The binder covered a mixed surface on a phosphoesterase from the Terrabacteria group, made up of short helical segments, strands and neighbouring loops. The binder was a nanobody of 116 residues, and the target chain may represent one domain of a larger protein.

Target sequence: MKVLIMSDSHGLTHEISMIADRHKQEVAAMIHCGDSELERNDPHMSEFLAVGGNCDYDSAYPDDIVENISGKRFFVTHGHLYNINMTLMNLSYKSEETGADIICFGHSHAAGSEWIDGKLFINPGSIRQPRGRKEKTYAILEIGNDQLEIIYYDIEGKIVEDLRNAYQME

Starting nanobody: EVQLQASGGGLVQAGGSLRLSCAASRSIFLLMEMGWYRQAPGKQRELVASIFGGNETKYPDSVKGRFAISRDNAENTVYLQMNSLKPEDTAVYYCNTFDIGGREFWGQGTQVTVSS

Residues were numbered sequentially along each chain, not by an antibody scheme. All structures and outcomes were computed, and binding was never measured. Each round tested one replacement against the baseline, the best design up to that point.

## Round 1: E56L

Binder E56, in CDR2, lay against target K134 and formed a salt bridge with it. E56L was predicted to be harmful, and the variant could not be placed reliably on the target. Leucine could offer the lysine nonpolar contact but no opposite charge, which probably explained the setback.

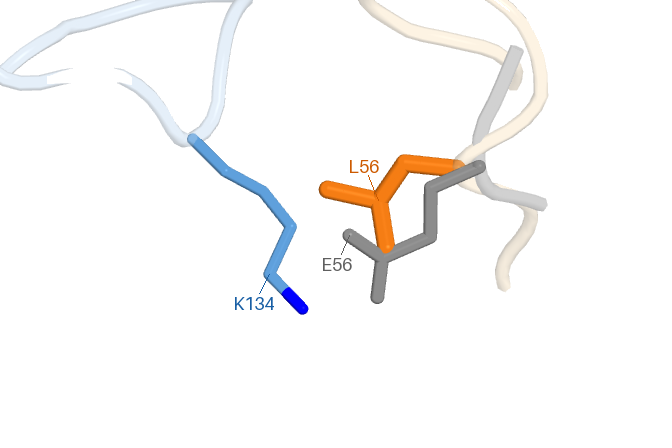
E56L overlaid on the baseline pose near K134, with the old side chain gray, the new one orange and target residues blue. Here and below, any dashes link polar atoms that lie close in one sampled model; a bond that most other predictions lack is treated as absent in the text.

## Round 2: I100Y

In CDR3, binder I100 rested against target F105 and G112, while its backbone hydrogen-bonded to S108 and N123. The prediction for I100Y was a harmful one, with no dependable binding arrangement. A long, hydroxyl-tipped aromatic group may have been too large or too polar for the space isoleucine occupied.

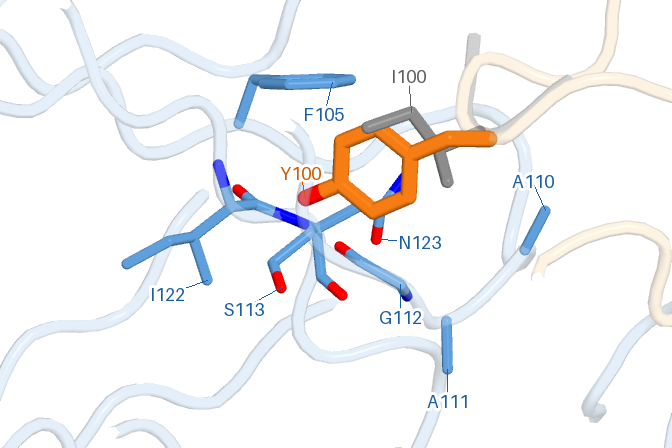
I100Y overlaid on the baseline pose near target F105, G112 and N123.

## Round 3: G101S

The next CDR3 residue, G101, only grazed target I84, N85, L88, F105 and S108. G101S was predicted to do harm and left the binder's position uncertain. With so many neighbours, there may have been little room for even a small side chain.

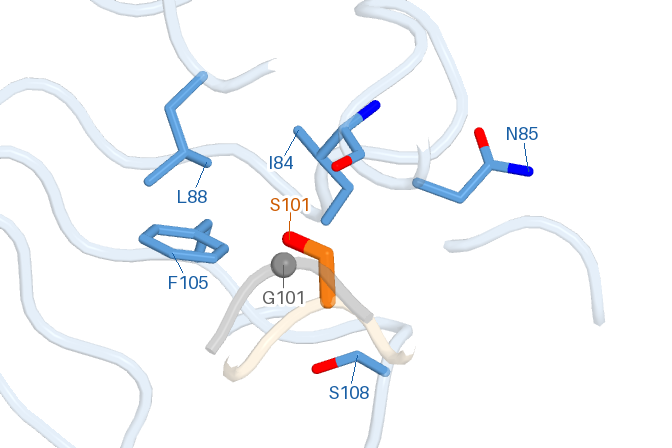
G101S overlaid on the baseline pose among target I84, N85, L88, F105 and S108.

## Round 4: G102S

Binder G102, also in CDR3, made light contact with target N85, S108 and R131. Serine here was predicted to be harmful, and no trustworthy complex emerged. Glycine allows backbone angles that other residues disfavor, and the loop may have needed that freedom.

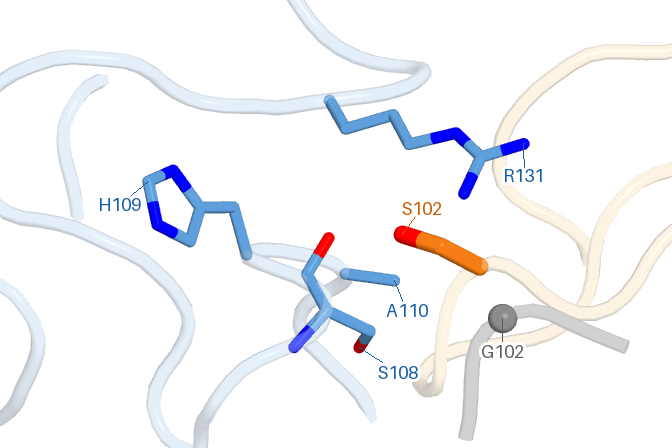
G102S overlaid on the baseline pose near target S108, A110 and R131.

## Round 5: F98G

The ring of binder F98, in CDR3, sat against target A110, R131 and G132. F98G came out as harmful in the prediction, which did not settle on a binding mode. Removing the side chain presumably left this patch uncovered and loosened the loop.

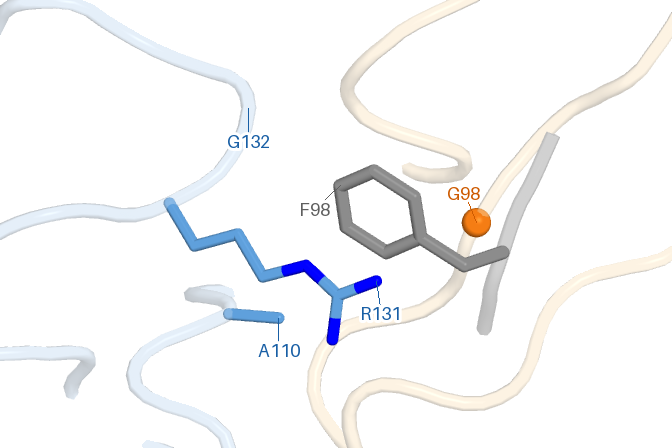
F98G overlaid on the baseline pose near target A110, R131 and G132.

## Round 6: E33N

Binder E33, at the end of CDR1, touched target G132. Replacing it with asparagine was predicted to be harmful, and the docking became unreliable. Glutamate had formed no salt bridge, but its charge may have suited a loop in which target R131 and R133 flank the glycine. Lost reach was another possibility.

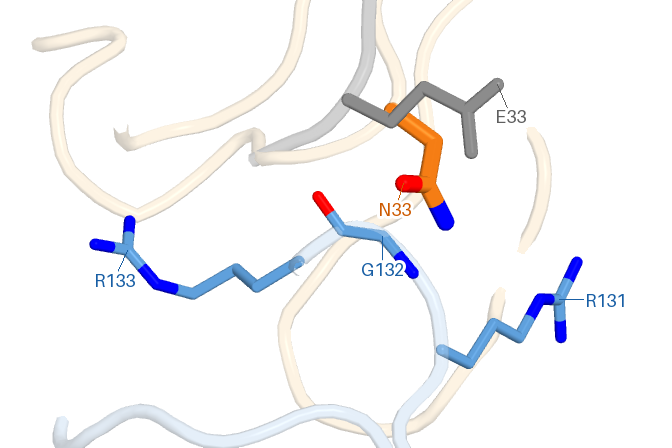
E33N overlaid on the baseline pose beside target R131, G132 and R133.

## Round 7: G54R

In CDR2, binder G54 brushed target R133, E135 and D162. G54R was predicted to have a harmful effect, with no well-defined placement, so the starting design remained the baseline. Although acidic partners lay nearby, arginine may have crowded the loop or been repelled by R133.

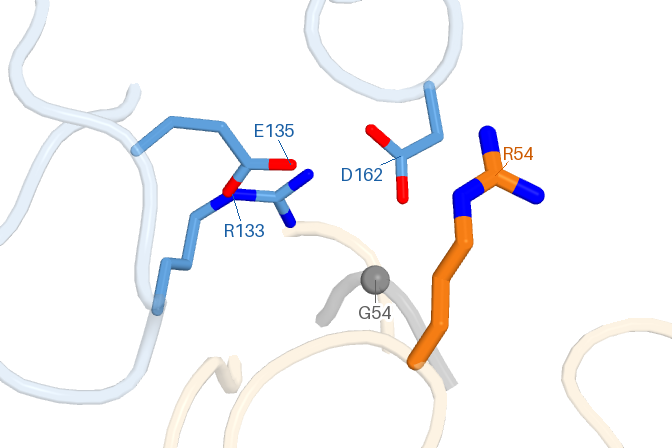
G54R with target R133, E135 and D162.

## Round 8: E56D

This round returned to binder E56, the salt-bridge partner of target K134. E56D was predicted to be helpful and became the baseline. Aspartate kept both the close contact and the salt bridge, so the contacts alone did not explain the gain. A shorter, less flexible side chain may have held the charge in place more readily.

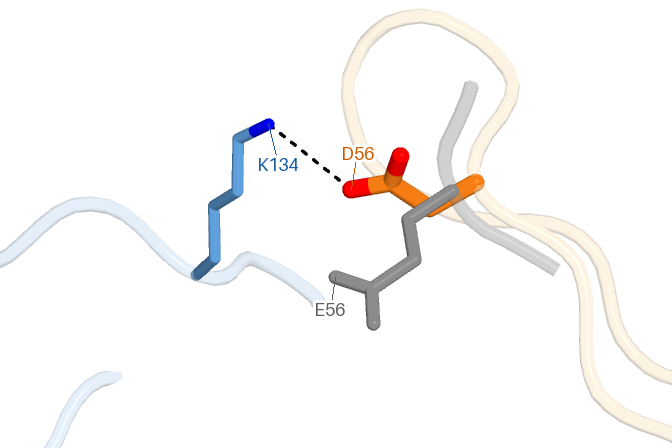
E56D with target K134.

## Round 9: D56Y

Binder D56 now lay against target K134 and paired with its charge. D56Y was predicted to be very harmful, and the baseline kept aspartate. The variant found no convincing position on the target. Leucine and tyrosine had both fared worse than an acidic residue here, suggesting that the negative charge mattered more than added nonpolar surface.

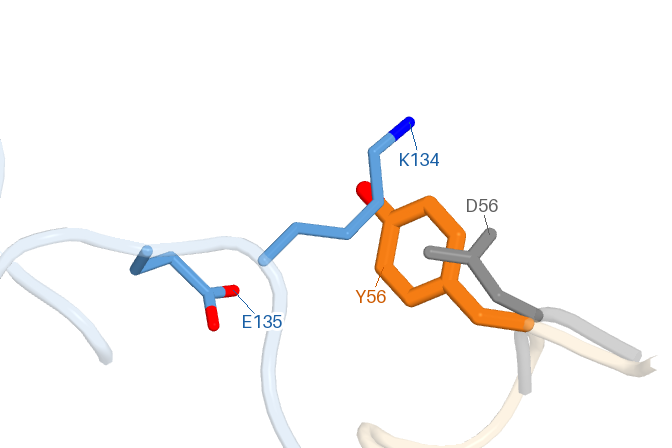
D56Y with target K134 and E135.

## Round 10: R103Q

In the baseline, binder R103 of CDR3 leaned on target M86. The prediction showed R103Q to be helpful, and it was carried forward alongside E56D. Glutamine retained that contact and hydrogen-bonded to the M86 backbone. A shorter, neutral donor may have suited this uncharged helical segment, although arginine had also made such a bond in the starting model.

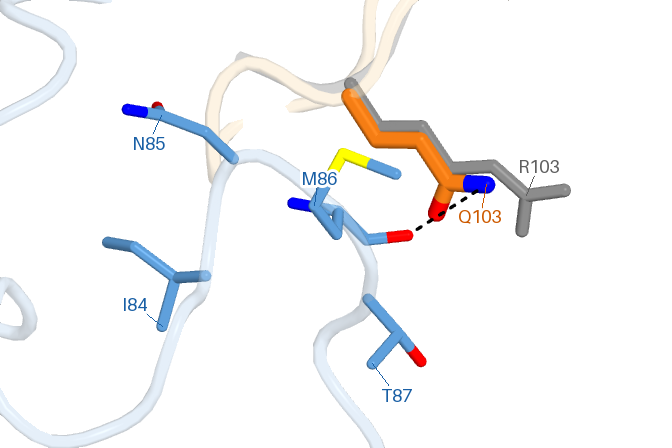
R103Q with target I84, N85, M86 and T87.

## Round 11: F29Y

Binder F29, in CDR1, had no consistent contact with the target. F29Y was predicted to be strongly harmful. The tyrosine just reached target E114, while binder I28 lost its contact with E114 and binder L31 lost its contact with target L163. The added hydroxyl may have shifted a loop that phenylalanine had supported.

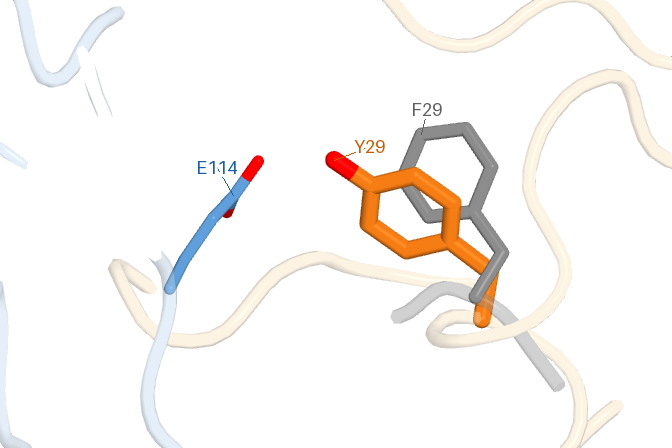
F29Y with target E114.

## Round 12: R26H

Binder R26, in CDR1, formed a salt bridge with target E114. A large harmful effect was predicted for R26H, and the variant's orientation on the target was unresolved. Histidine is shorter and mostly uncharged at neutral pH, so it probably could not sustain the pairing.

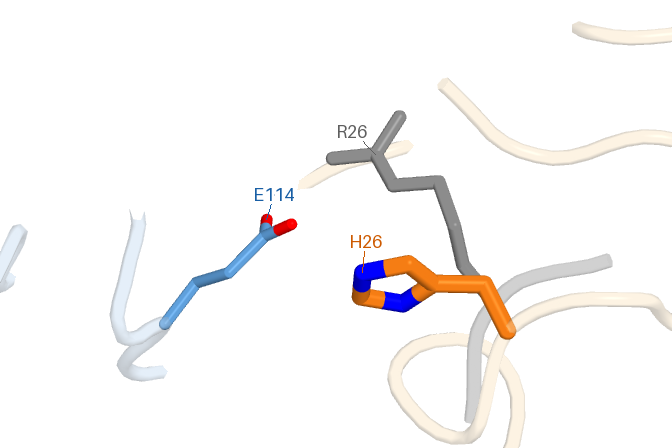
R26H with target E114.

## Round 13: L30A

Binder L30, another CDR1 residue, made no lasting contact with the target. L30A was predicted to be highly harmful. Alanine skimmed target D162 and L163, and binder M32 gained contact with A110. However, binder I28 came away from E114, and binder F52 from G132 and K134. Losses in both CDR1 and CDR2 suggested that leucine had helped position the loops.

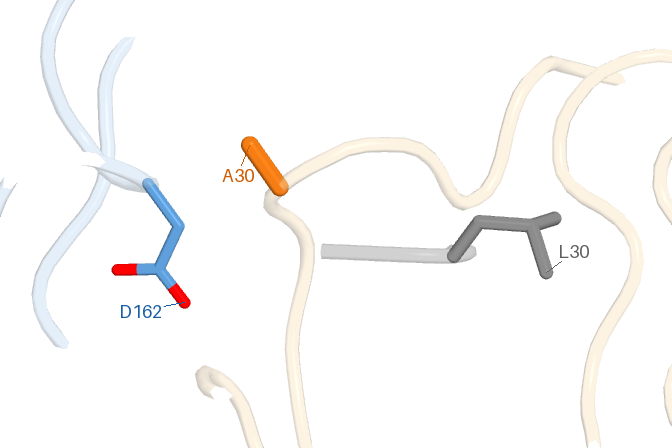
L30A near target D162, with the earlier binder overlaid on the variant's pose.

## Round 14: M32P

In CDR1, binder M32 lightly touched target A110 and A111. For M32P, the predicted effect was severely harmful. Proline kept those faint contacts and also grazed R131, G132 and R133, while binder I100 gained contact with S113. Binder I28 lost E114, and binder L31 lost both its backbone hydrogen bond to R133 and its contact with D162. Proline's rigid ring probably distorted the adjoining backbone.

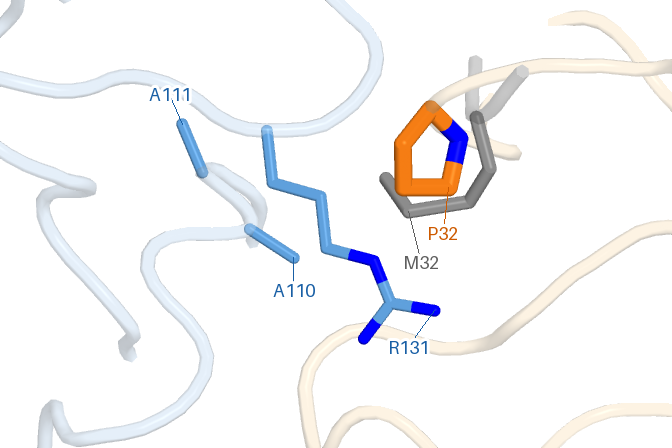
M32P with target A110, A111 and R131.

## Round 15: F98L

In the baseline, binder F98 lay against target A110 and R131. F98L was predicted to be very harmful and gave no reliable complex. Together with the glycine result, this suggested that the site needed the broad, flat ring, which can lie along an arginine side chain, and that nonpolar character alone was insufficient.

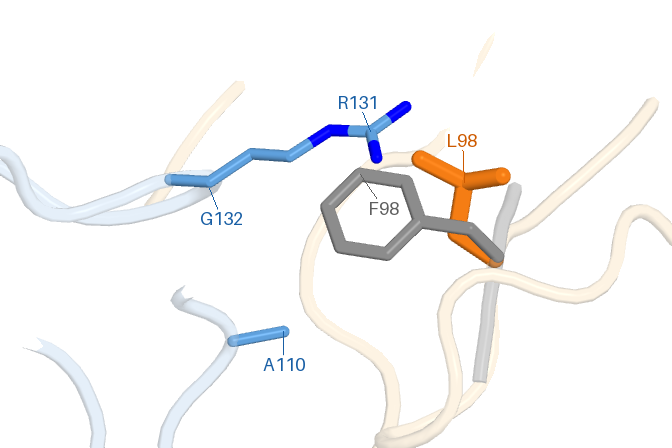
F98L with target A110, R131 and G132.

## The resulting design

The best design overall carried E56D and R103Q. It was predicted to be far better than the start, although confidence in its modelled interface was only moderate.

Final nanobody: EVQLQASGGGLVQAGGSLRLSCAASRSIFLLMEMGWYRQAPGKQRELVASIFGGNDTKYPDSVKGRFAISRDNAENTVYLQMNSLKPEDTAVYYCNTFDIGGQEFWGQGTQVTVSS

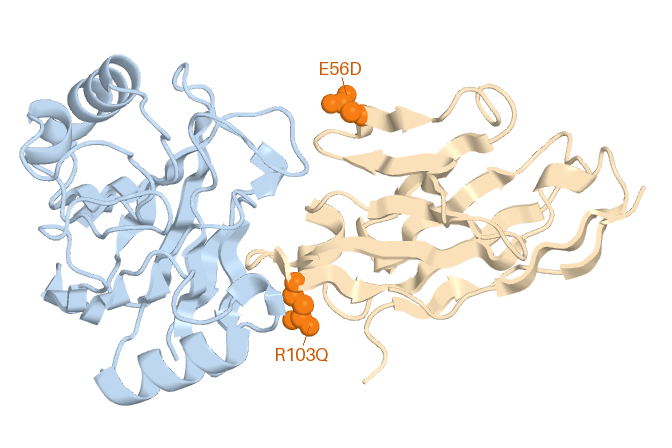
The final complex, with the target pale blue, the binder pale orange and the side chains changed by E56D and R103Q as orange spheres.

## What the predictions favored

The predictions favored complementary charges at separate points on the target: binder R26 opposite E114, and an acid at binder position 56, preferably aspartate, opposite K134. Binder E104 also paired with target R131, but was never varied. Beside target M86, neutral glutamine at binder position 103 was preferred to arginine.

Close packing called for an aromatic ring at binder position 98, against target A110 and R131. At position 100, isoleucine was favored over tyrosine, fitting against target F105, G112 and F121 while its backbone bonded to S108 and N123. Binder E33 was best left against G132. Binder I28, L31 and F52 supplied further contacts and were not replaced themselves.

The predictions argued against removing the tested salt bridges, adding side chains at binder G54, G101 or G102, and making the replacements tried at F29, L30 and M32. Those CDR1 residues had little direct contact with the target, yet appeared to hold in place the neighbours that carried the interface.